# Tuning a minibinder against a Hydrogenophaga transcriptional regulator

The target is a helix-turn-helix transcriptional regulator from Hydrogenophaga, possibly a single domain of the full protein.

Target sequence: MSTSYLEKFHLLPDETFVPVKVFPLMAGIAVSTAWRRAKLEPDFPKPVRLGQRCTRFRLGDIRRFLAEREARCGAS

Starting binder, a 74-residue minibinder: MSEELRARIERIIESLSENFKKGVMIMADFLFKKGYSPEILLLYAEVQVEEAKENPADDYFFSAEVARKLIQQQ

Predicted complex (target, then binder):
């Protein structure tokens, strides 16, 4: 996965839907960590199922979740 | 959206399956109606082509019907 591909996600509208792998990449955490936390945290962003094996996140929900966590832990 | 912008988007996504193309055009039109610039719509289209290379399963699931459902949730 190229760096320019990830940079494009930062520019896309909140209303778009991105592959589930985008969330760990934007959050800077391992994919396994993200899935583990999704099971443990009731306020974790809820993915949208497009079919049995196709799941996506709304980009705005990812951004909101990350911003809310940053505010809770402080900016520093 | 303008006929010219639509044609530019269609050219970018030409390689996608017909089902995926239909879904992309519906999302692009939605984003246009939300007020996003042509540059953002073109970027969105480019990302969908890249996603198809990374996630071939999208051709089987992302369609006009799916796009409408995603829009409806917003």

The site on the target spans a helical patch (Tyr5, Lys8, Phe9, Leu11), a loop from Leu12 to Thr16, and strands bearing Phe17, Val48, Leu50, Arg56 and Arg58. Gln52 and Arg53 lie in a loop between strands.

All structures and binding effects here are computed; none is measured. A script picks the changes and applies them to the working design, the best binder so far.

## 1. L31Q and Y36V

This mutant heavily underperforms the starting design in silico and yields no reliable pose. Originally, binder Leu31 in helix 2 rests against target Pro13 and Thr16, while binder Tyr36, in the following loop, covers Pro13 and hydrogen-bonds to Glu15. Glutamine makes a nonpolar contact polar, and valine removes both ring and hydroxyl; either could be responsible.

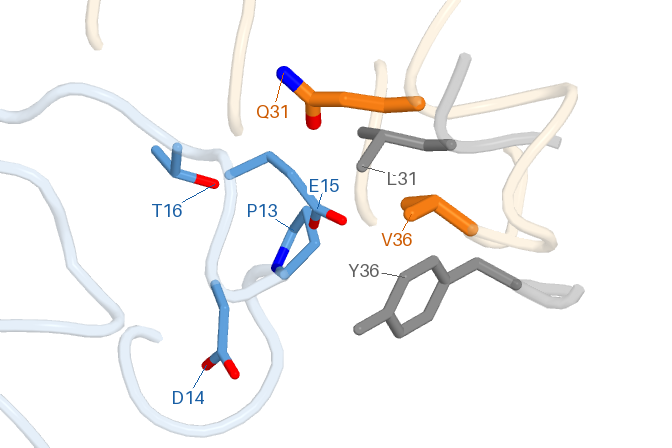
L31Q and Y36V near target Pro13 through Thr16, with old side chains gray, new ones orange and target residues blue. Each close-up shows one of several predicted models, with close polar atoms joined by dashes; the discussion ignores those that don't recur across predictions.

## 2. I40K

I40K leaves predicted affinity essentially unchanged and is not kept. The binder's helix 3 trades isoleucine packing on target Pro13 for a lysine hydrogen bond to the target's Leu11 backbone. The salt bridge from binder Glu54 to target Lys21 also disappears. Gains and losses may roughly cancel.

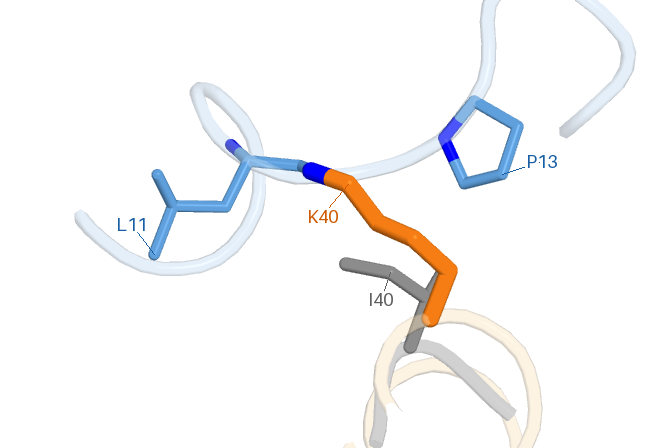
I40K beside target Leu11 and Pro13.

## 3. Y36F and F61Y

Together these changes are expected to reduce affinity sharply, and no dependable complex emerges. Binder Tyr36 loses the hydroxyl that can bond to target Glu15. Binder Phe61, which sits in helix 4 against target Gly51 and Cys54, gains one. Both mutants lacking Tyr36 fare badly, but neither tests it alone.

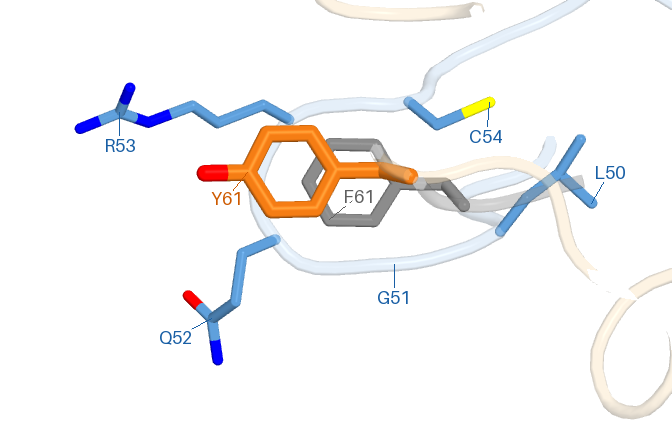
F61Y with target Leu50 through Cys54.

## 4. F30H and V47I

The pair underperforms in silico. In the binder's helix 2, Phe30 lies against target Glu15, which the smaller, more polar histidine only grazes. Binder Ile47 keeps valine's partners, target Lys8, Phe9 and Leu12, but its helix 3 neighbours Leu43 and Glu50 lose contact with target Lys8 and Tyr5, respectively. Weaker cover of Glu15 and crowding by the extra methyl are both plausible causes.

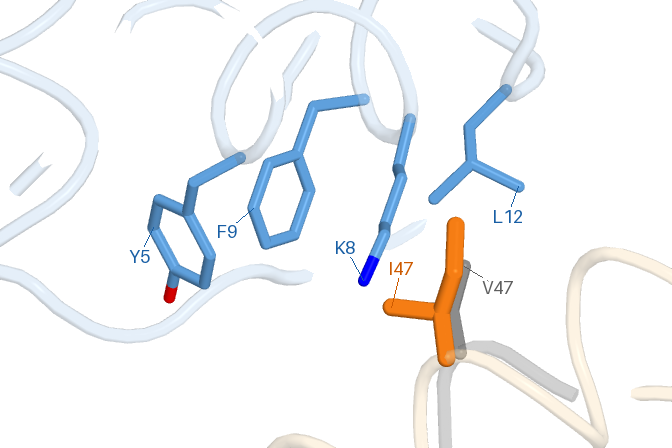
V47I among target Tyr5, Lys8, Phe9 and Leu12.

## 5. A67H

A67H is expected to enhance affinity and becomes the working design. Alanine in the binder's helix 5 makes no lasting contact, whereas histidine reaches target Phe17 and Leu50, probably filling unused space over these hydrophobic strand residues.

Binder Met27 also meets target Phe17, Gln48 hydrogen-bonds to target Arg56, and Asp58 settles against target Cys54. In exchange, binder Leu31 leaves target Thr16, and Phe61 leaves target Gly51 and Cys54.

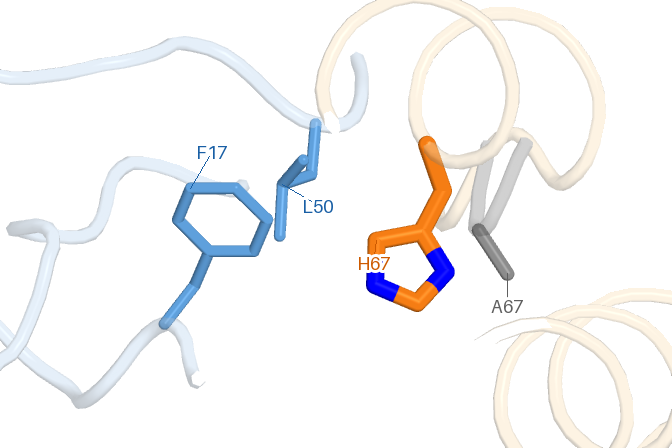
A67H with target Phe17 and Leu50.

## 6. K34H

With K34H, the binder underperforms the new working design by a wide margin in silico and has no trustworthy pose. Binder Lys34, in helix 2, only brushes target Glu15, so direct contact hardly explains this. Histidine is shorter and mostly neutral, and may give up a longer-range attraction to the acid.

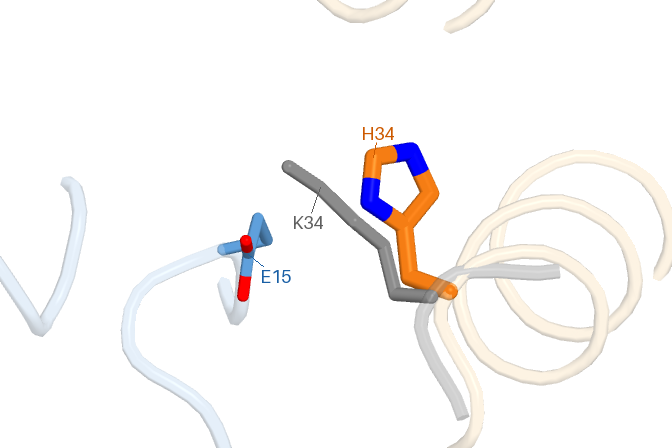
K34H near target Glu15.

## 7. L31F and K34D

A large reduction in affinity is expected for this combination, whose placement on the target is uncertain. Phenylalanine adds bulk where binder Leu31 meets target Pro13, and aspartate replaces binder Lys34 with a negative charge near target Glu15. Crowding and repulsion cannot be separated here.

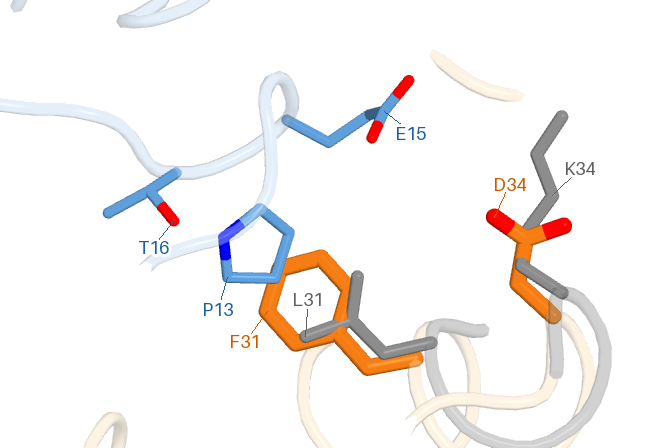
L31F and K34D near target Pro13, Glu15 and Thr16.

## 8. S63N

S63N performs about as well as the working design in silico and is set aside. This binder loop residue forms a backbone-to-backbone hydrogen bond with target Leu50, which either side chain can accommodate.

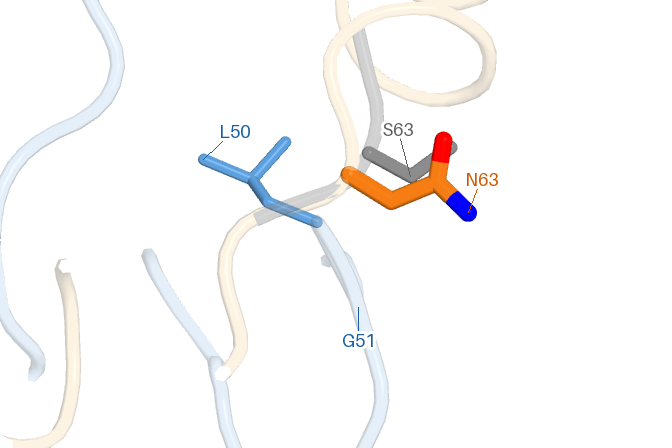
S63N beside target Leu50 and Gly51.

## 9. M27T and L70F

This mutant is expected to reduce affinity, and its pose shifts. Binder Leu70, in helix 5, fits against target Phe17, Val48 and Leu50; phenylalanine lands instead on target Trp35, Ala38 and Lys39. Binder Thr27, in helix 2, retains methionine's contact with target Phe17 and adds Thr16.

Binder residues 19, 20 and 22 find new partners, while the Gln48 bond to target Arg56 and the Glu54 bridge to target Lys21 break. The ring may fit leucine's site poorly, though M27T could also drive the move.

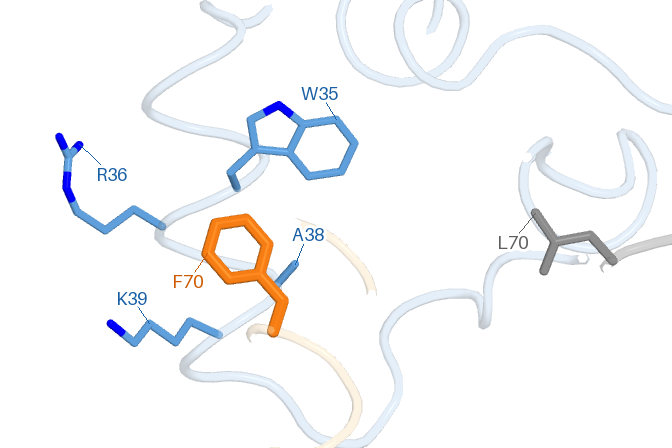
L70F with target Trp35, Arg36, Ala38 and Lys39, the old binder superimposed on the new pose.

## 10. K34V

Valine at binder position 34 is expected to reduce affinity greatly, leaving no credible pose. It lacks the reach and charge of the lysine that skirts target Glu15, and its branched shape is also less suited to a helix.

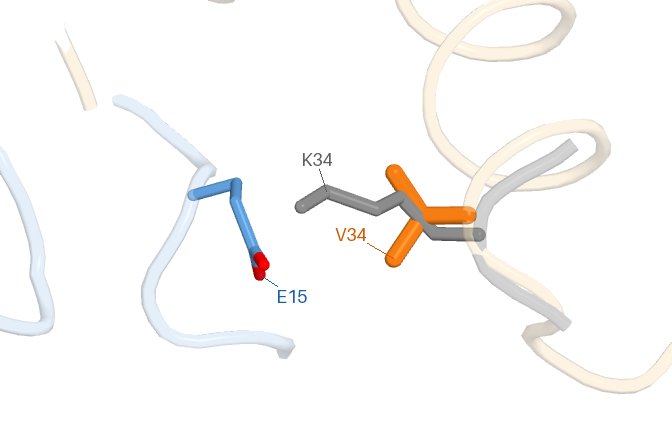
K34V near target Glu15, the mutant superimposed on the earlier design's pose.

## 11. S63D

Predicted affinity holds steady with S63D, so the working design stays. The binder's backbone bond to target Leu50 survives, although binder Leu70 slips off that residue. As with asparagine, the side chain seems to matter little.

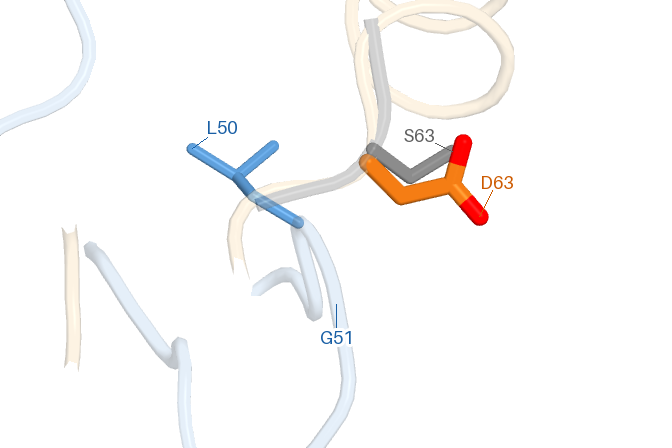
S63D beside target Leu50 and Gly51.

## 12. Q74R

Q74R underperforms severely in silico. The binder's terminal Gln74 lies against target Glu15 and Arg58, hydrogen-bonding to the backbone of the former and to the latter. Arginine holds no stable contact, and binder Leu70 lifts off target Val48 and Leu50. Glutamine's amide can both donate and accept hydrogen bonds; arginine's side chain only donates and may be repelled by Arg58.

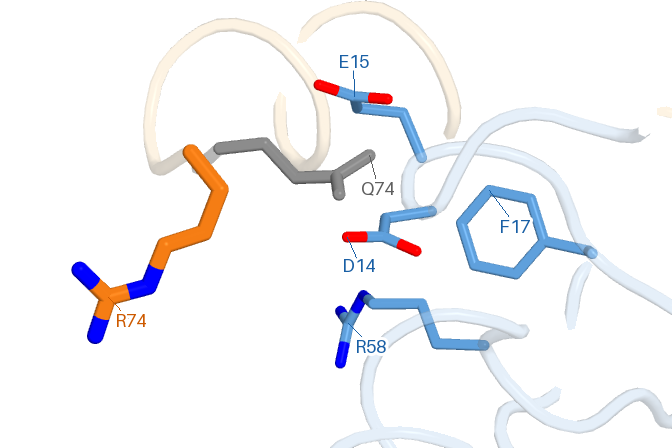
Q74R with target Asp14, Glu15, Phe17 and Arg58.

## 13. K34N

Asparagine is expected to reduce affinity steeply, again without a reliable pose. Aromatic, nonpolar and polar replacements for binder Lys34 now give the same result. A long, positive side chain near target Glu15 may be what they all lack, though lysine's faint contact leaves this unproven.

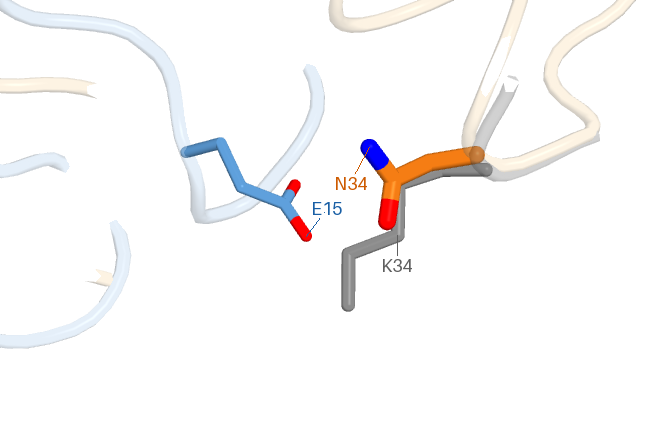
K34N near target Glu15.

## 14. H67V and Q74V

The double valine mutant greatly underperforms in silico. Binder Val67 no longer holds target Phe17 and Leu50, and Val74 merely skims target Glu15 and Arg58, without glutamine's hydrogen bonds. The binder's Gln48 bond to target Arg56 and Ser63 bond to target Leu50 also go. Valine looks too short at both positions, but their shares of the loss are unknown.

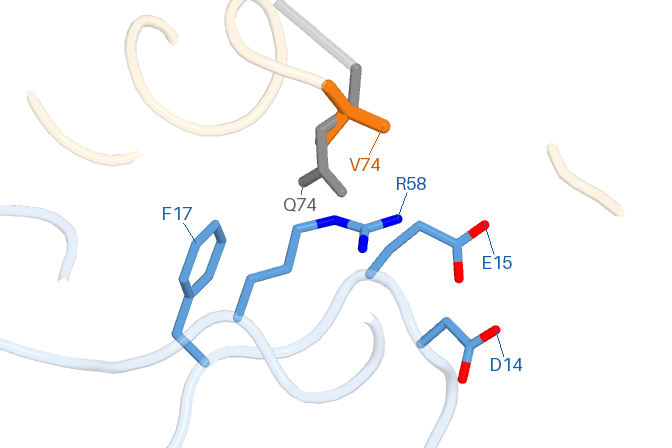
Q74V with target Asp14, Glu15, Phe17 and Arg58.

## 15. E50M, E54I and D58A

This triple mutant outperforms the working design in silico and replaces it. In the binder's helix 3, Glu50 gives up a salt bridge to target Lys8, and methionine spreads across target Tyr5, Lys8 and Phe9. Binder Ile54 loses the bridge to target Lys21, making only light contact there and at Tyr5. In helix 4, Ala58 just grazes target Cys54, against which aspartate had rested.

Binder Phe61 regains target Gly51 and Cys54, and Phe62 meets target Arg56, while the Gln48 and Ser63 hydrogen bonds lapse. Nonpolar packing may be worth more here than the salt bridges, but no single change can take the credit.

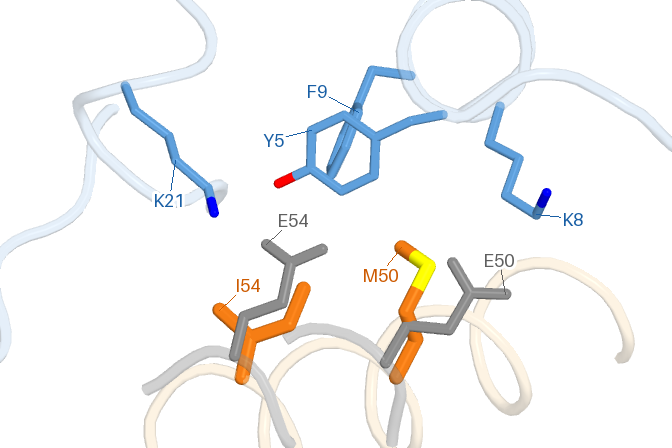
E50M and E54I with target Tyr5, Lys8, Phe9 and Lys21.

## 16. F30L

F30L is expected to reduce affinity substantially. Binder Phe30 covers target Glu15, whereas leucine finds no steady partner. Binder Lys34 now forms a salt bridge with Glu15, but Glu51 loses its hydrogen bond to target Tyr5 and Phe62 leaves target Arg56. Since histidine also lost most of this contact, a large, flat ring seems to suit the position.

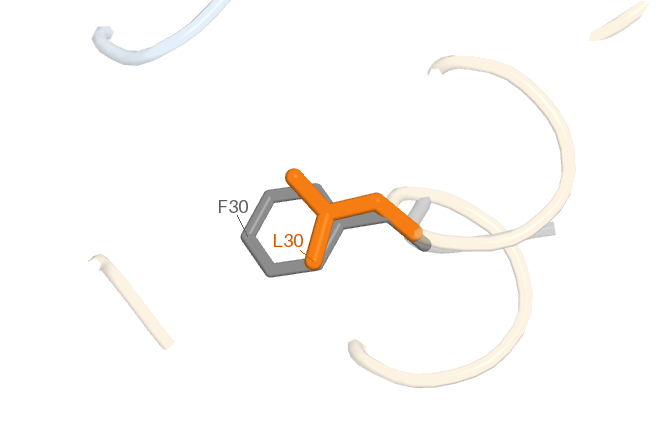
F30L, with the old binder superimposed on the new pose and no target residue near enough to draw.

## 17. E51D and F61Q

In silico, these changes underperform by a large margin. Binder Asp51, in helix 3, keeps glutamate's hydrogen bond to target Tyr5 and contact with Pro19 and adds a salt bridge to Arg56, but stops packing against Tyr5. Binder Gln61 trades phenylalanine's packing on target Leu50 and Gln52 for hydrogen bonds to the backbone of Gln52, Arg53 and Cys54. The new polar bonds may not repay the lost packing and the cost of shedding water.

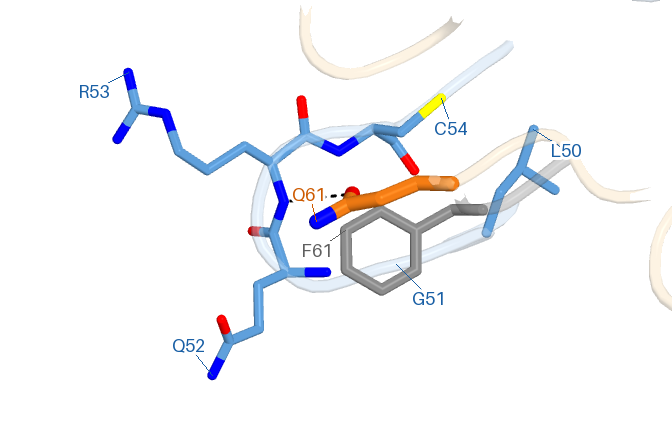
F61Q with target Leu50 through Cys54.

## 18. A57E and S63N

This pair is expected to enhance affinity and becomes the working design. In the binder's helix 4, Ala57 hardly reaches the target loop; glutamate lies along target Arg53 and forms a salt bridge with it. Binder Asn63 restores the backbone bond to target Leu50, which serine had lost.

Binder Gln48 again bonds to target Arg56, Ala58 meets target Cys54, and His67 meets target Phe17, while Phe61 leaves target Gly51 and Cys54. The charge pairing is an appealing explanation, but S63N was neutral only in an earlier background and may contribute here.

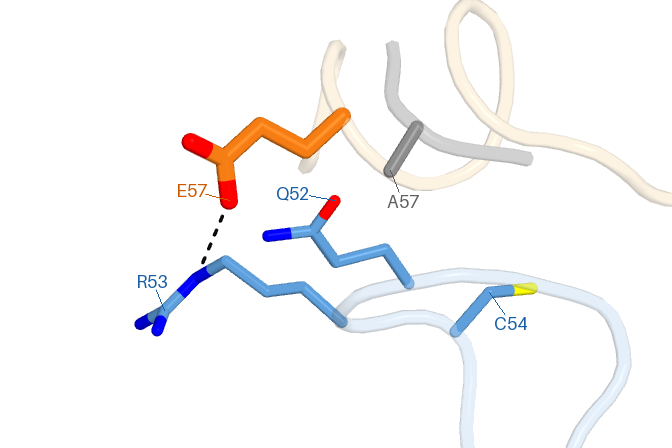
A57E with target Gln52, Arg53 and Cys54.

## 19. Y44H, E51M and F61N

Affinity is expected to fall steeply with this mutant. Binder His44, in helix 3, keeps tyrosine's contact with target Thr16. Binder Met51 abandons glutamate's hydrogen bond to target Tyr5 and nestles among Phe9, Val18, Pro19 and Val22. Binder Asn61 stays on target Gln52 and adds a bond to its backbone.

Despite some new contacts elsewhere, binder Tyr36 stops packing on target Glu15, and Val47 leaves target Lys8 and Phe9. Helix 3 may be seated less well, though the responsible change is unclear.

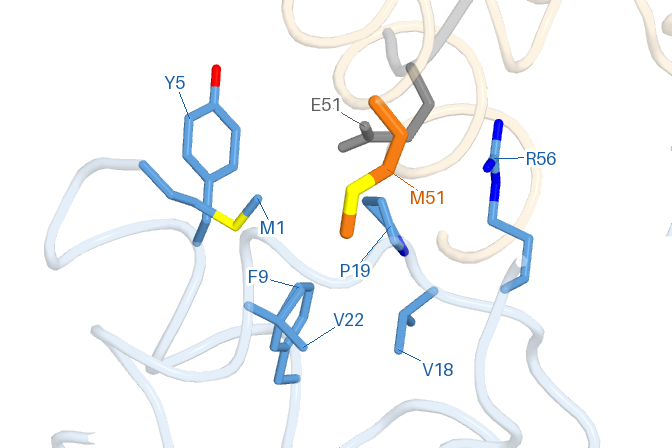
E51M with target Met1, Tyr5, Phe9, Val18, Pro19, Val22 and Arg56.

## The resulting design

Mutant 18 is the best overall, carrying E50M, E54I, A57E, D58A, S63N and A67H. It far outperforms the starting binder in silico, with a confidently modelled interface.

Final sequence: MSEELRARIERIIESLSENFKKGVMIMADFLFKKGYSPEILLLYAEVQVMEAKINPEADYFFNAEVHRKLIQQQ

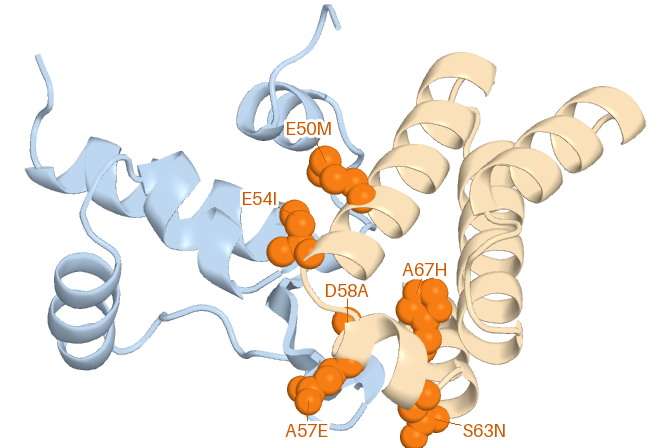
The final complex, with the target pale blue, the binder pale orange and side chains differing from the start as orange spheres.

## What this target wants from a binder

Around target Pro13 and Glu15, the predictions favor keeping the binder's aromatic Phe30 and positively charged Lys34, each sensitive to replacement on its own. Nonpolar Leu31 and hydrogen-bonding Tyr36 also look worth keeping, though they were changed only in combinations. Gln74 supplies an amide between target Glu15 and Arg58.

On the target's helical patch, they favor nonpolar side chains at binder positions 43, 47 and 50, with Glu51 bonding to target Tyr5. Over the strands, they favor a ring at 67 that reaches target Phe17 and Leu50, with leucine at 70. Near target Gln52 and Arg53, the best model has phenylalanine at binder position 61 and glutamate at 57. Position 63 binds through its backbone and accepts several small polar residues, and position 40 tolerates lysine.

The predictions argue against short or uncharged residues at binder position 34, leucine at 30 and arginine at 74. With less certainty, they also disfavor a bulky ring at 70 and replacing the ring at 61 with an amide, even when that adds hydrogen bonds.